Substitutions in a minibinder against a cyanobacterial 2Fe-2S protein

The target, a 2Fe-2S iron-sulfur cluster binding domain-containing protein from Cyanophyceae: MKTYQIELLNRSQQVITVAEDQFILDGAEAVGLRLPVGCRYGACVTCAARLIVGEVAQPQAVALKPAQVALGYVLLCVAYPRADCQFEVGLESQKDLYVNPFKGSAGHLSSRIGASDGDSK

The starting minibinder, 89 residues long: SRRRLRRRMERLLEEILREIEERERRDPEAREYRDELERKLREFIERILDFYGDDPTEEEEEFALFSQYKFFDTMIELIERAIEERRRQ

Structure prediction before any mutation:
């Protein structure tokens, strides 16, 4: 069974060993790391991290847009390592995800609920 | 605080459930997915609260709400794709 070294650059450069058929988040939790987690099946962005070096497979990461994947975003809860990797993890690594939806999402959600109801001054 | 975060997430959930009900009025096939969707949305709140514990920072609360919205948005997209695929068969 192949294993890979996963380095967490913003966690004192801690290195964990994760098998090729193991989710990176599960590997981190096995050694006592507490990383953000929500749905655990790729439908949210709570476990998102930035891949700086390496390669992963995340076919279940449905909450990420292709542009976000191209920027290096990985949902650790459904990501398998395919090479030694370096990540930035946690809230600081997630800032570019945050900027999109709440500033536009408040208007977007309001638009879905019927923003033409004119009475919401 | 955990109580503040729960209250904020439950308030957003209420808005989400109203949007889901409106979608069901426009497309009754969405009703089929309602119970499972609502269950997953409520489970999400509990998992977030369990992770952040008693004293989430303001930044953690803001990201939790953002992730709650993204979860809803993604689940709706998946449901819409499932309905469309069935119509093509």

The site combined target loops (R34 to T46, and V62 to K65) with helical residues including Q68, L91, Q94, K95 and Y98. From the binder's second helix, F44, R47, I48 and F51 met the stretch from R34 to T46. From its third, F63 and F66 lay against target V45 and Y98, S67 hydrogen-bonded to target T46, and F71 and T74 sat beside target A43.

All structures and outcomes here were computed, not measured. At each step, substitutions were made in the best binder so far, the incumbent, and the variant was compared with it.

Step 1. For the E60T+F66M variant, predicted binding was weaker than the incumbent's. Both positions lay in the third helix. T60 kept the contact with target L91, but M66 lost target L97 and Y98 while retaining V45, P101 and F102. A flexible methionine may have covered this hydrophobic patch less well than a ring. The salt bridge from binder E59 to target K95 also disappeared, and the pair was dropped.

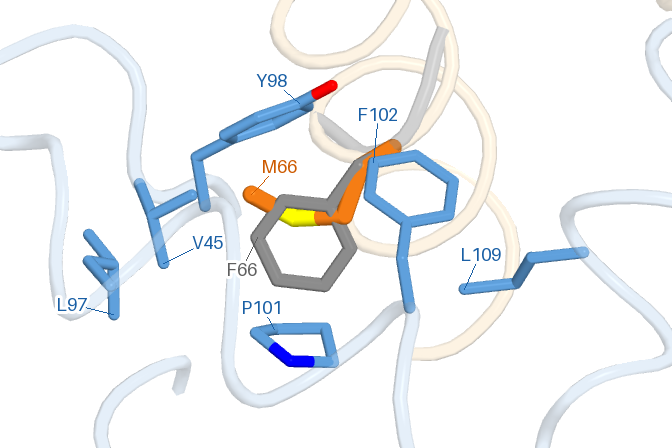
F66M near target V45, L97, Y98 and F102, with the old binder laid onto the new pose, the old side chain gray, the new one orange and target residues blue. In every panel, a dashed line is a polar contact in that particular model; some don't hold up in repeat predictions, and the text doesn't count them.

Step 2. Introducing E62L+F63N gave a large predicted decline in binding. Binder F63 had nestled among target V45, L91, Q94 and Y98, whereas the small, polar N63 reached only Y98. L62 gave up a hydrogen bond to target Y98 and met N100 and F102 as the binder shifted. Lost hydrophobic burial was a plausible cause, though the two effects could not be separated.

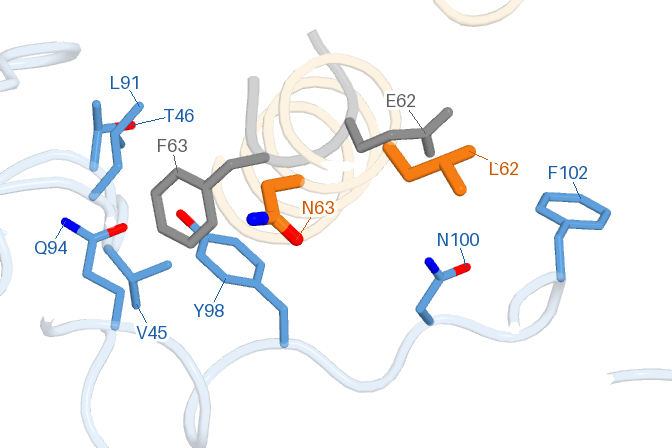
F63N and E62L with target V45, L91, Q94, Y98, N100 and F102.

Step 3. The binder bearing F63V+T74Y was predicted to underperform the incumbent badly. It had no reliable placement on the target, so no new contacts could be read. Valine shrank the side chain facing target V45 and Y98, while tyrosine added bulk where threonine had fitted against target A43, V62 and A63. Either could have unseated the third helix.

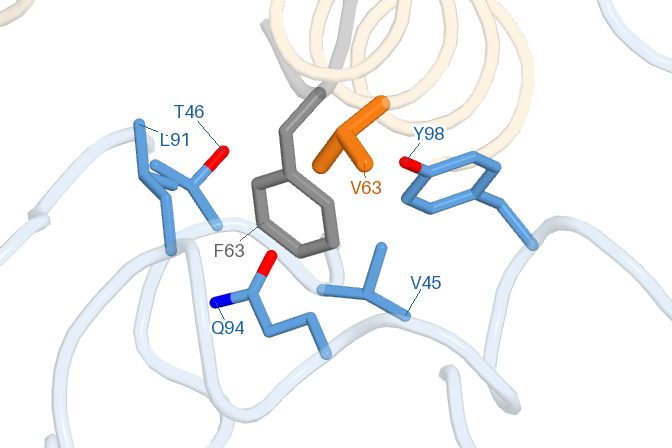
F63V with target V45, L91, Q94 and Y98.

Step 4. With I48V+T74S, expected binding was on par with the incumbent's. In the second helix, V48 only grazed target V37, G38 and T46, where isoleucine had rested against T46. S74 lost target V62 and A63 but hydrogen-bonded to the backbone of A43, perhaps offsetting the lost packing. The starting design remained the incumbent.

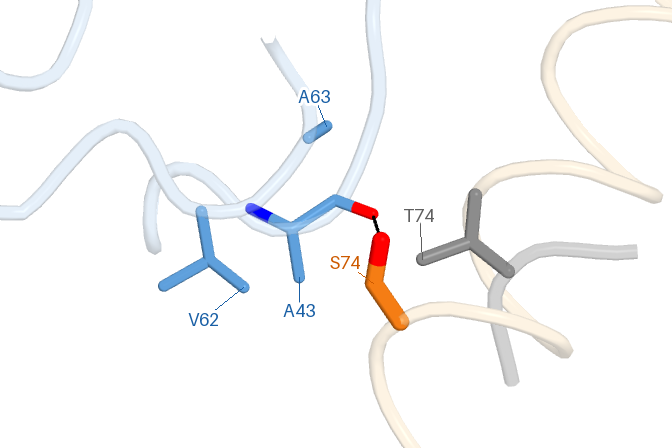
T74S with target A43, V62 and A63.

Step 5. Introducing F51Y+K70Y brought a predicted improvement in binding. Y51 reproduced the phenylalanine's contacts with target R34, L35 and P36. Binder K70 had touched only target V45, but Y70 also lay against A63 and hydrogen-bonded to its backbone and to Q68. Tyrosine suits such a mixed surface, offering a ring for packing and a hydroxyl for polar partners. The contacts pointed to position 70, although neither substitution was tried alone. This variant became the incumbent.

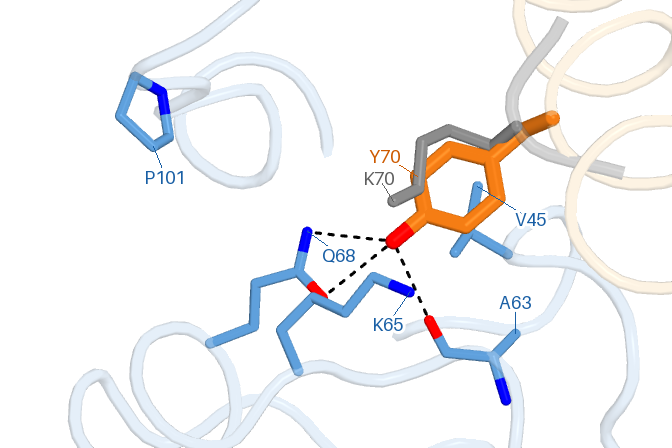
K70Y with target V45, A63, K65 and Q68.

Step 6. The binder carrying R8Q+L78F fell short of the incumbent in predicted binding. Position 8, in the first helix, had no lasting target contact in either form, and F78 met target V62 just as leucine had. Nearby, binder T74 lost V62 and binder E77 lost a salt bridge to target K65. The larger ring may have disturbed its neighbours, despite new contacts around binder E62.

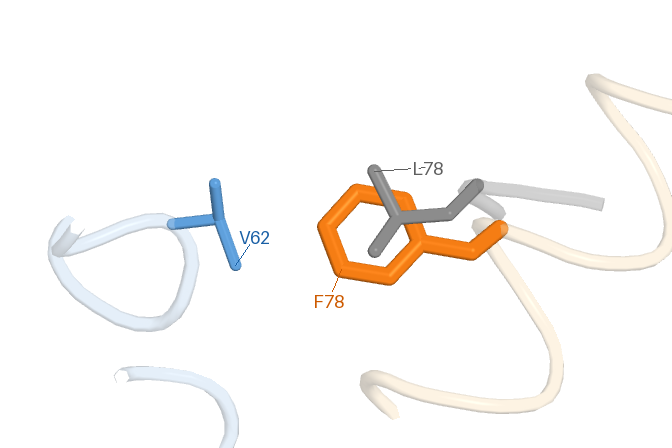
L78F with target V62.

Step 7. For I48Y+Y51F, modelled binding was far weaker than the incumbent's. Y48 still lay against target T46, but binder S67 lost its hydrogen bond to that residue's backbone. F51 kept its backbone bond to target R34 while losing the packing there. Since the starting design had accommodated F51, crowding by Y48 seemed the likelier cause, though these modest contact changes did not fully explain so large a drop.

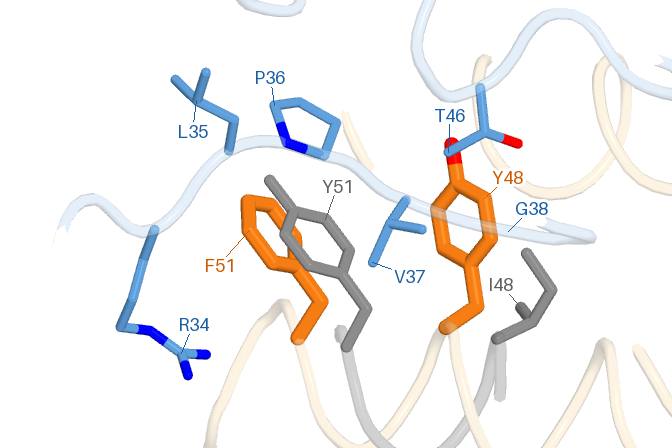
Y51F and I48Y with target R34, L35, P36 and T46.

Step 8. Making K40Y+S67T led to a predicted decline in binding. Binder position 40, in the second helix, touched target Y41 before and after. Binder S67 had hydrogen-bonded to both the side chain and the backbone of target T46, whereas T67 merely brushed V45 and T46. Threonine retains a hydroxyl, but its extra methyl group may have prevented the close approach those bonds required.

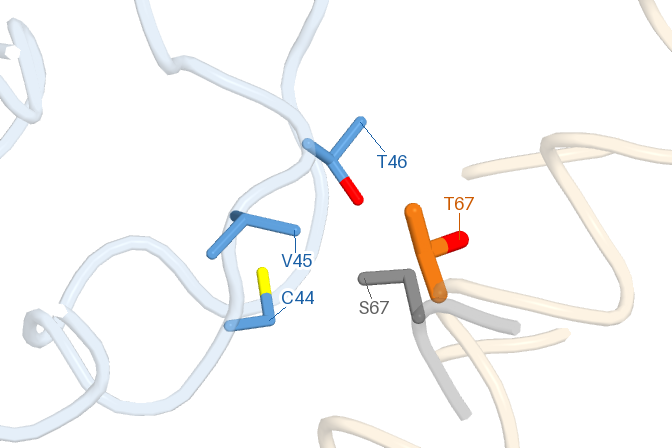
S67T with target C44, V45 and T46.

Step 9. The Y51W+E62M binder was predicted to underperform the incumbent. W51 found no partners beyond target R34, L35 and P36, and M62 made only glancing contact with target I113, where glutamate had made none that lasted. The binder shifted, with its F63 losing target Q94 and its S67 losing the backbone bond to target T46. The bulkier tryptophan may have displaced the helices.

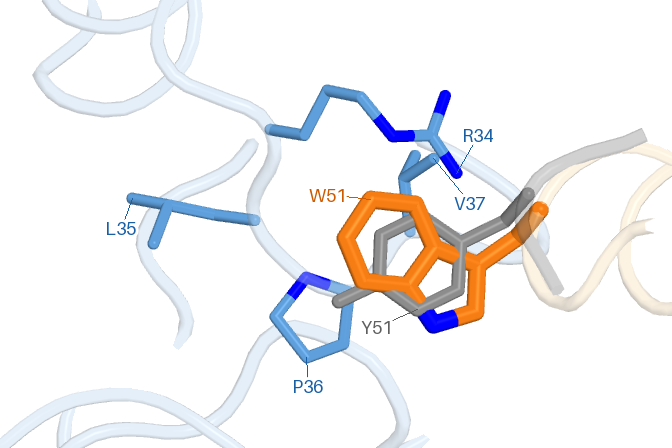
Y51W with target R34, L35, P36 and V37.

Step 10. For R23Y+F71H, expected binding was stronger than the incumbent's. H71 preserved the phenylalanine's packing against target C39, A43 and C44, and replaced packing against Y41 with a hydrogen bond. A smaller ring with polar nitrogens plausibly suited this loop. However, Y23 also gave the first helix a contact with target I113 that arginine had lacked, and the binder shifted, so credit could not be assigned. Both substitutions were carried forward.

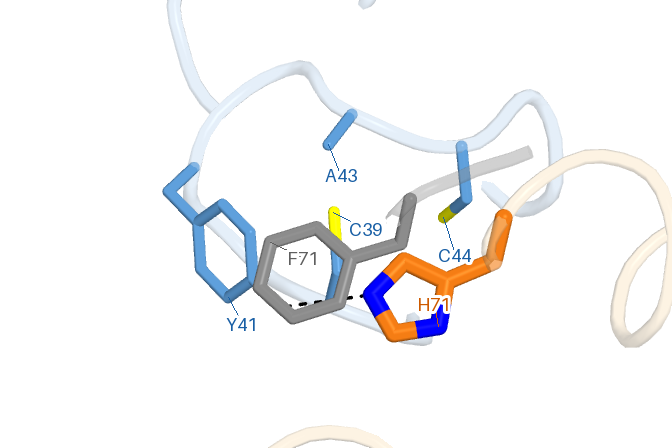
F71H with target C39, Y41, A43 and C44.

Step 11. Introducing R26W+F63I lowered predicted binding. In the first helix, W26 lost the arginine's contact with target G114. I63 kept only Y98 of the phenylalanine's target partners, and binder S67 lost its hydrogen bonds to target T46 as the pose moved. A new salt bridge from binder E19 to target R112 did not make up the difference. Hydrophobicity alone seemed insufficient at position 63.

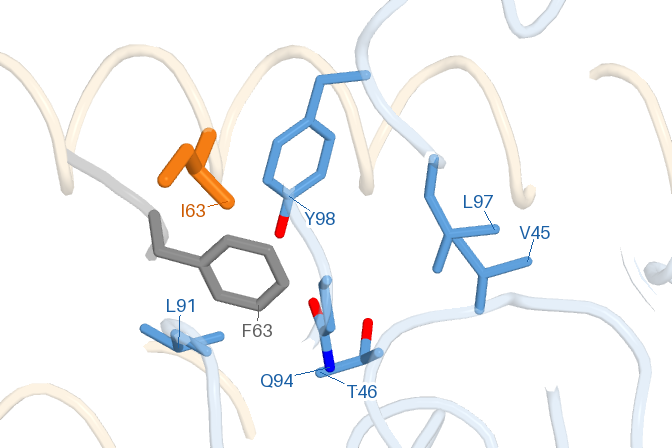
F63I with target V45, L91, Q94, L97 and Y98.

Step 12. The binder bearing I48V+G53R was predicted to perform like the incumbent. V48 drew back from target T46 and lightly touched V37 and G38. R53, in the loop after the second helix, put a positive charge near target R34, where glycine had made no stable contact. That potential repulsion carried no evident net cost, and the incumbent stayed.

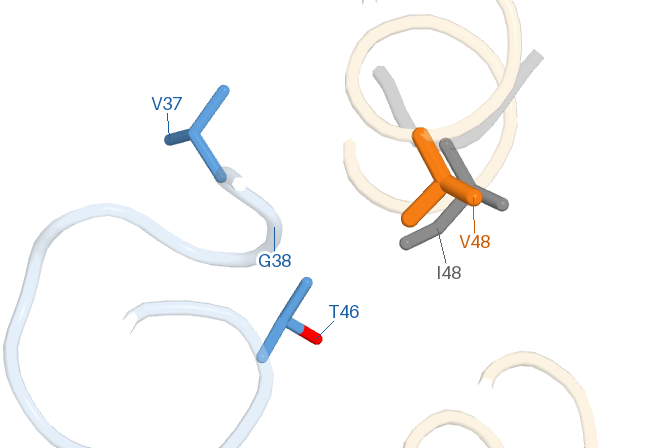
I48V with target V37, G38 and T46.

Step 13. For the E62D+F63M variant, predicted binding was weaker than the incumbent's. D62 lost what had been only a marginal contact with target Y98. M63 held target L91 and Y98 but not V45 or Q94, and the shifted binder lost the bond from its S67 to the target T46 backbone. As with the other replacements at 63, the inference was that phenylalanine's broad, rigid ring filled this space better.

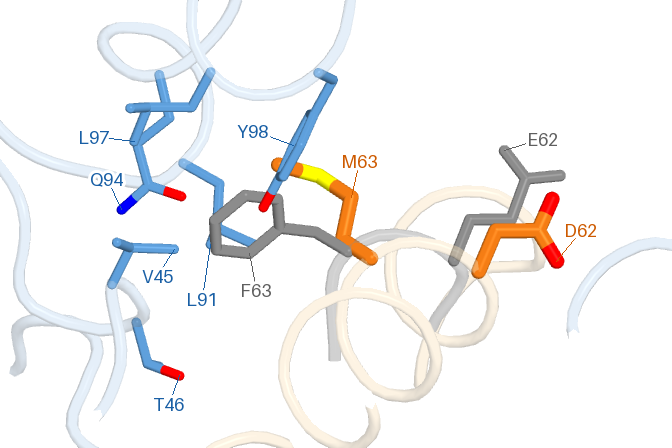
F63M and E62D with target V45, L91, Q94 and Y98.

Step 14. Introducing S67Y+Y70F caused a steep fall in predicted binding. Y67 hydrogen-bonded to target Q94 but gave up the serine's bonds to T46. F70, lacking a hydroxyl, lost the bonds to target A63 and Q68. The binder moved, and its I48, Y51 and F63 each lost a contact. A large ring in a tight space and the missing hydroxyl probably both contributed.

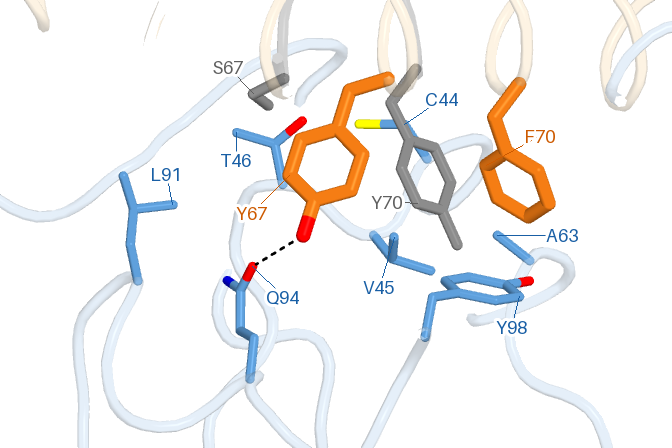
Y70F and S67Y with target V45, T46, A63, Q94 and Y98.

Step 15. The Y51F+Y70E binder trailed the incumbent in modelled binding. F51 kept the same target partners as tyrosine. E70 formed a salt bridge with target K65 but lost the tyrosine's packing and its bonds to target A63 and Q68, while binder E77 lost its own bridge to K65. In the shifted pose, one ion pair seemed simply to have replaced another.

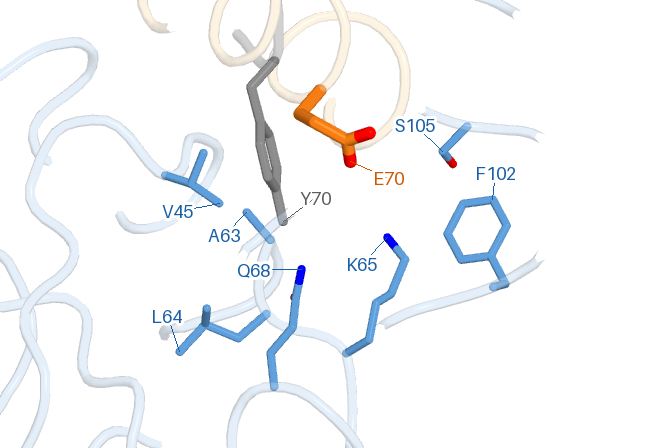
Y70E with target V45, A63, K65 and Q68.

Step 16. With L37V+I48V, expected binding was stronger than the incumbent's. Binder position 37, in the second helix, had no persistent target contact either way, and V48 only skimmed target V37, G38 and T46. These local contacts did not explain the gain, and I48V had twice appeared in neutral pairs. The smaller side chains may have let the third helix settle, since binder F63 gained target L97, binder F66 regained target V45, and binder S67 bonded to the V45 backbone. The pair was adopted.

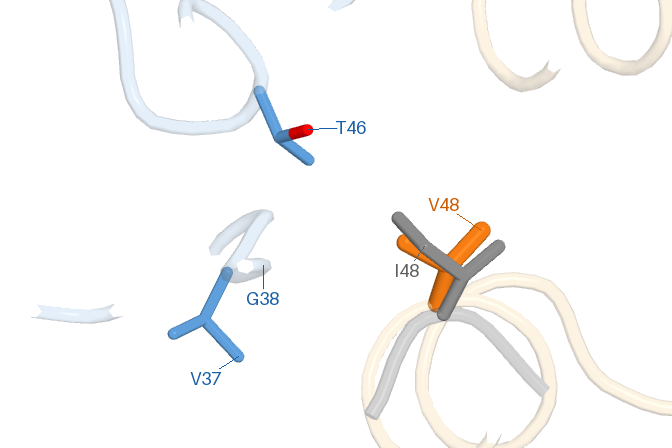
I48V with target V37, G38 and T46.

Step 17. Introducing R47K+R81K produced a predicted decline in binding. Binder R47 had lain along target V37, G38 and R40 and hydrogen-bonded to the backbone of G38 and C39, whereas K47 only touched G38. K81, in the third helix, lost a faint contact with target V62. Because charge was conserved, the loss suggested that arginine's reach and multiple hydrogen-bond donors mattered, even beside the positive target R40.

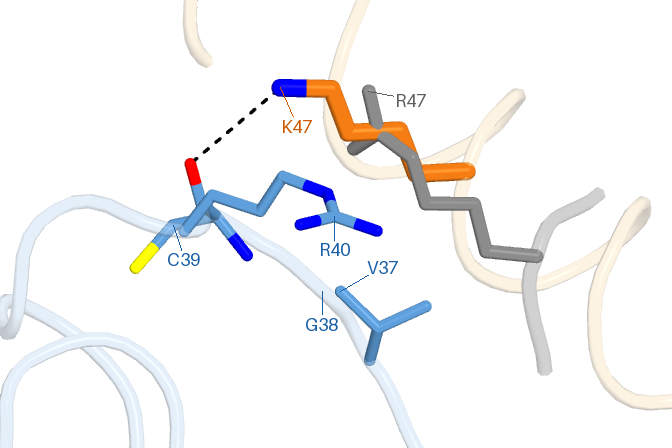
R47K with target V37, G38, C39 and R40.

Step 18. The binder bearing G53R+S67D was predicted to underperform the incumbent. R53 now pressed against the like-charged target R34. D67 hydrogen-bonded to target T46 and Y98 but lost the backbone bonds to V45 and T46, and binder F63 and F66 slipped off V45. G53R had been tolerated in step 12, which cast suspicion on the aspartate: unlike serine, a carboxylate cannot donate a hydrogen bond and is costly to bury.

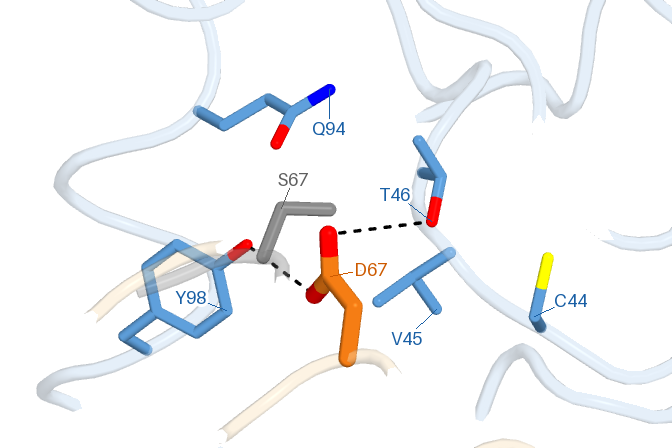
S67D with target V45, T46, Q94 and Y98.

The best design overall came from step 16. It carried R23Y+L37V+I48V+F51Y+K70Y+F71H and was predicted to bind far better than the start, with a confidently modelled interface.

Its sequence: SRRRLRRRMERLLEEILREIEEYERRDPEAREYRDEVERKLREFIERVLDYYGDDPTEEEEEFALFSQYYHFDTMIELIERAIEERRRQ

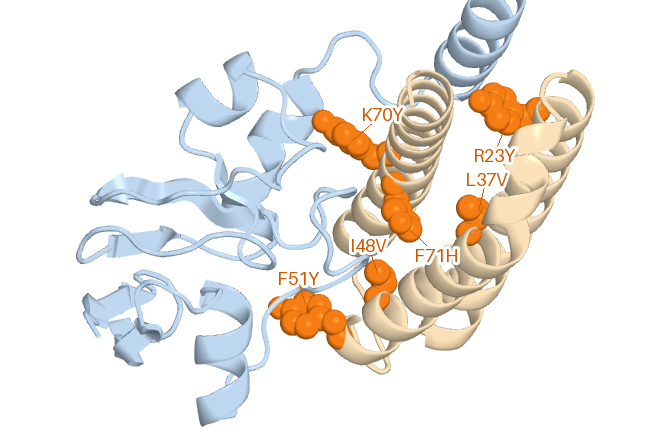
The whole final complex, with the target pale blue, the binder pale orange and side chains that differ from the start as orange spheres.

Because substitutions came in pairs, the preferences at single positions remained inferences. On the binder's third helix, the predictions favored phenylalanine at 63 and 66 against the patch around target V45 and Y98, and a small serine at 67 bonding to V45 and T46. They favored tyrosine at 70 to reach target A63 and Q68, histidine at 71 beside target Y41, and a compact residue at 74 against target A43.

On the second helix, they favored arginine at 47 for the backbone of target G38 and C39, a modest aliphatic residue at 48, and tyrosine at 51 over target R34 to P36, though its edge over phenylalanine was never isolated. Binder F44, against target G38, C39 and C44, was never varied.

The predictions argued against replacing the ring at 63, placing anything larger or charged at 67, and giving up tyrosine at 70 or arginine at 47. Added bulk at 48, 51, 74 or 78 also appeared only in variants with weaker predicted binding.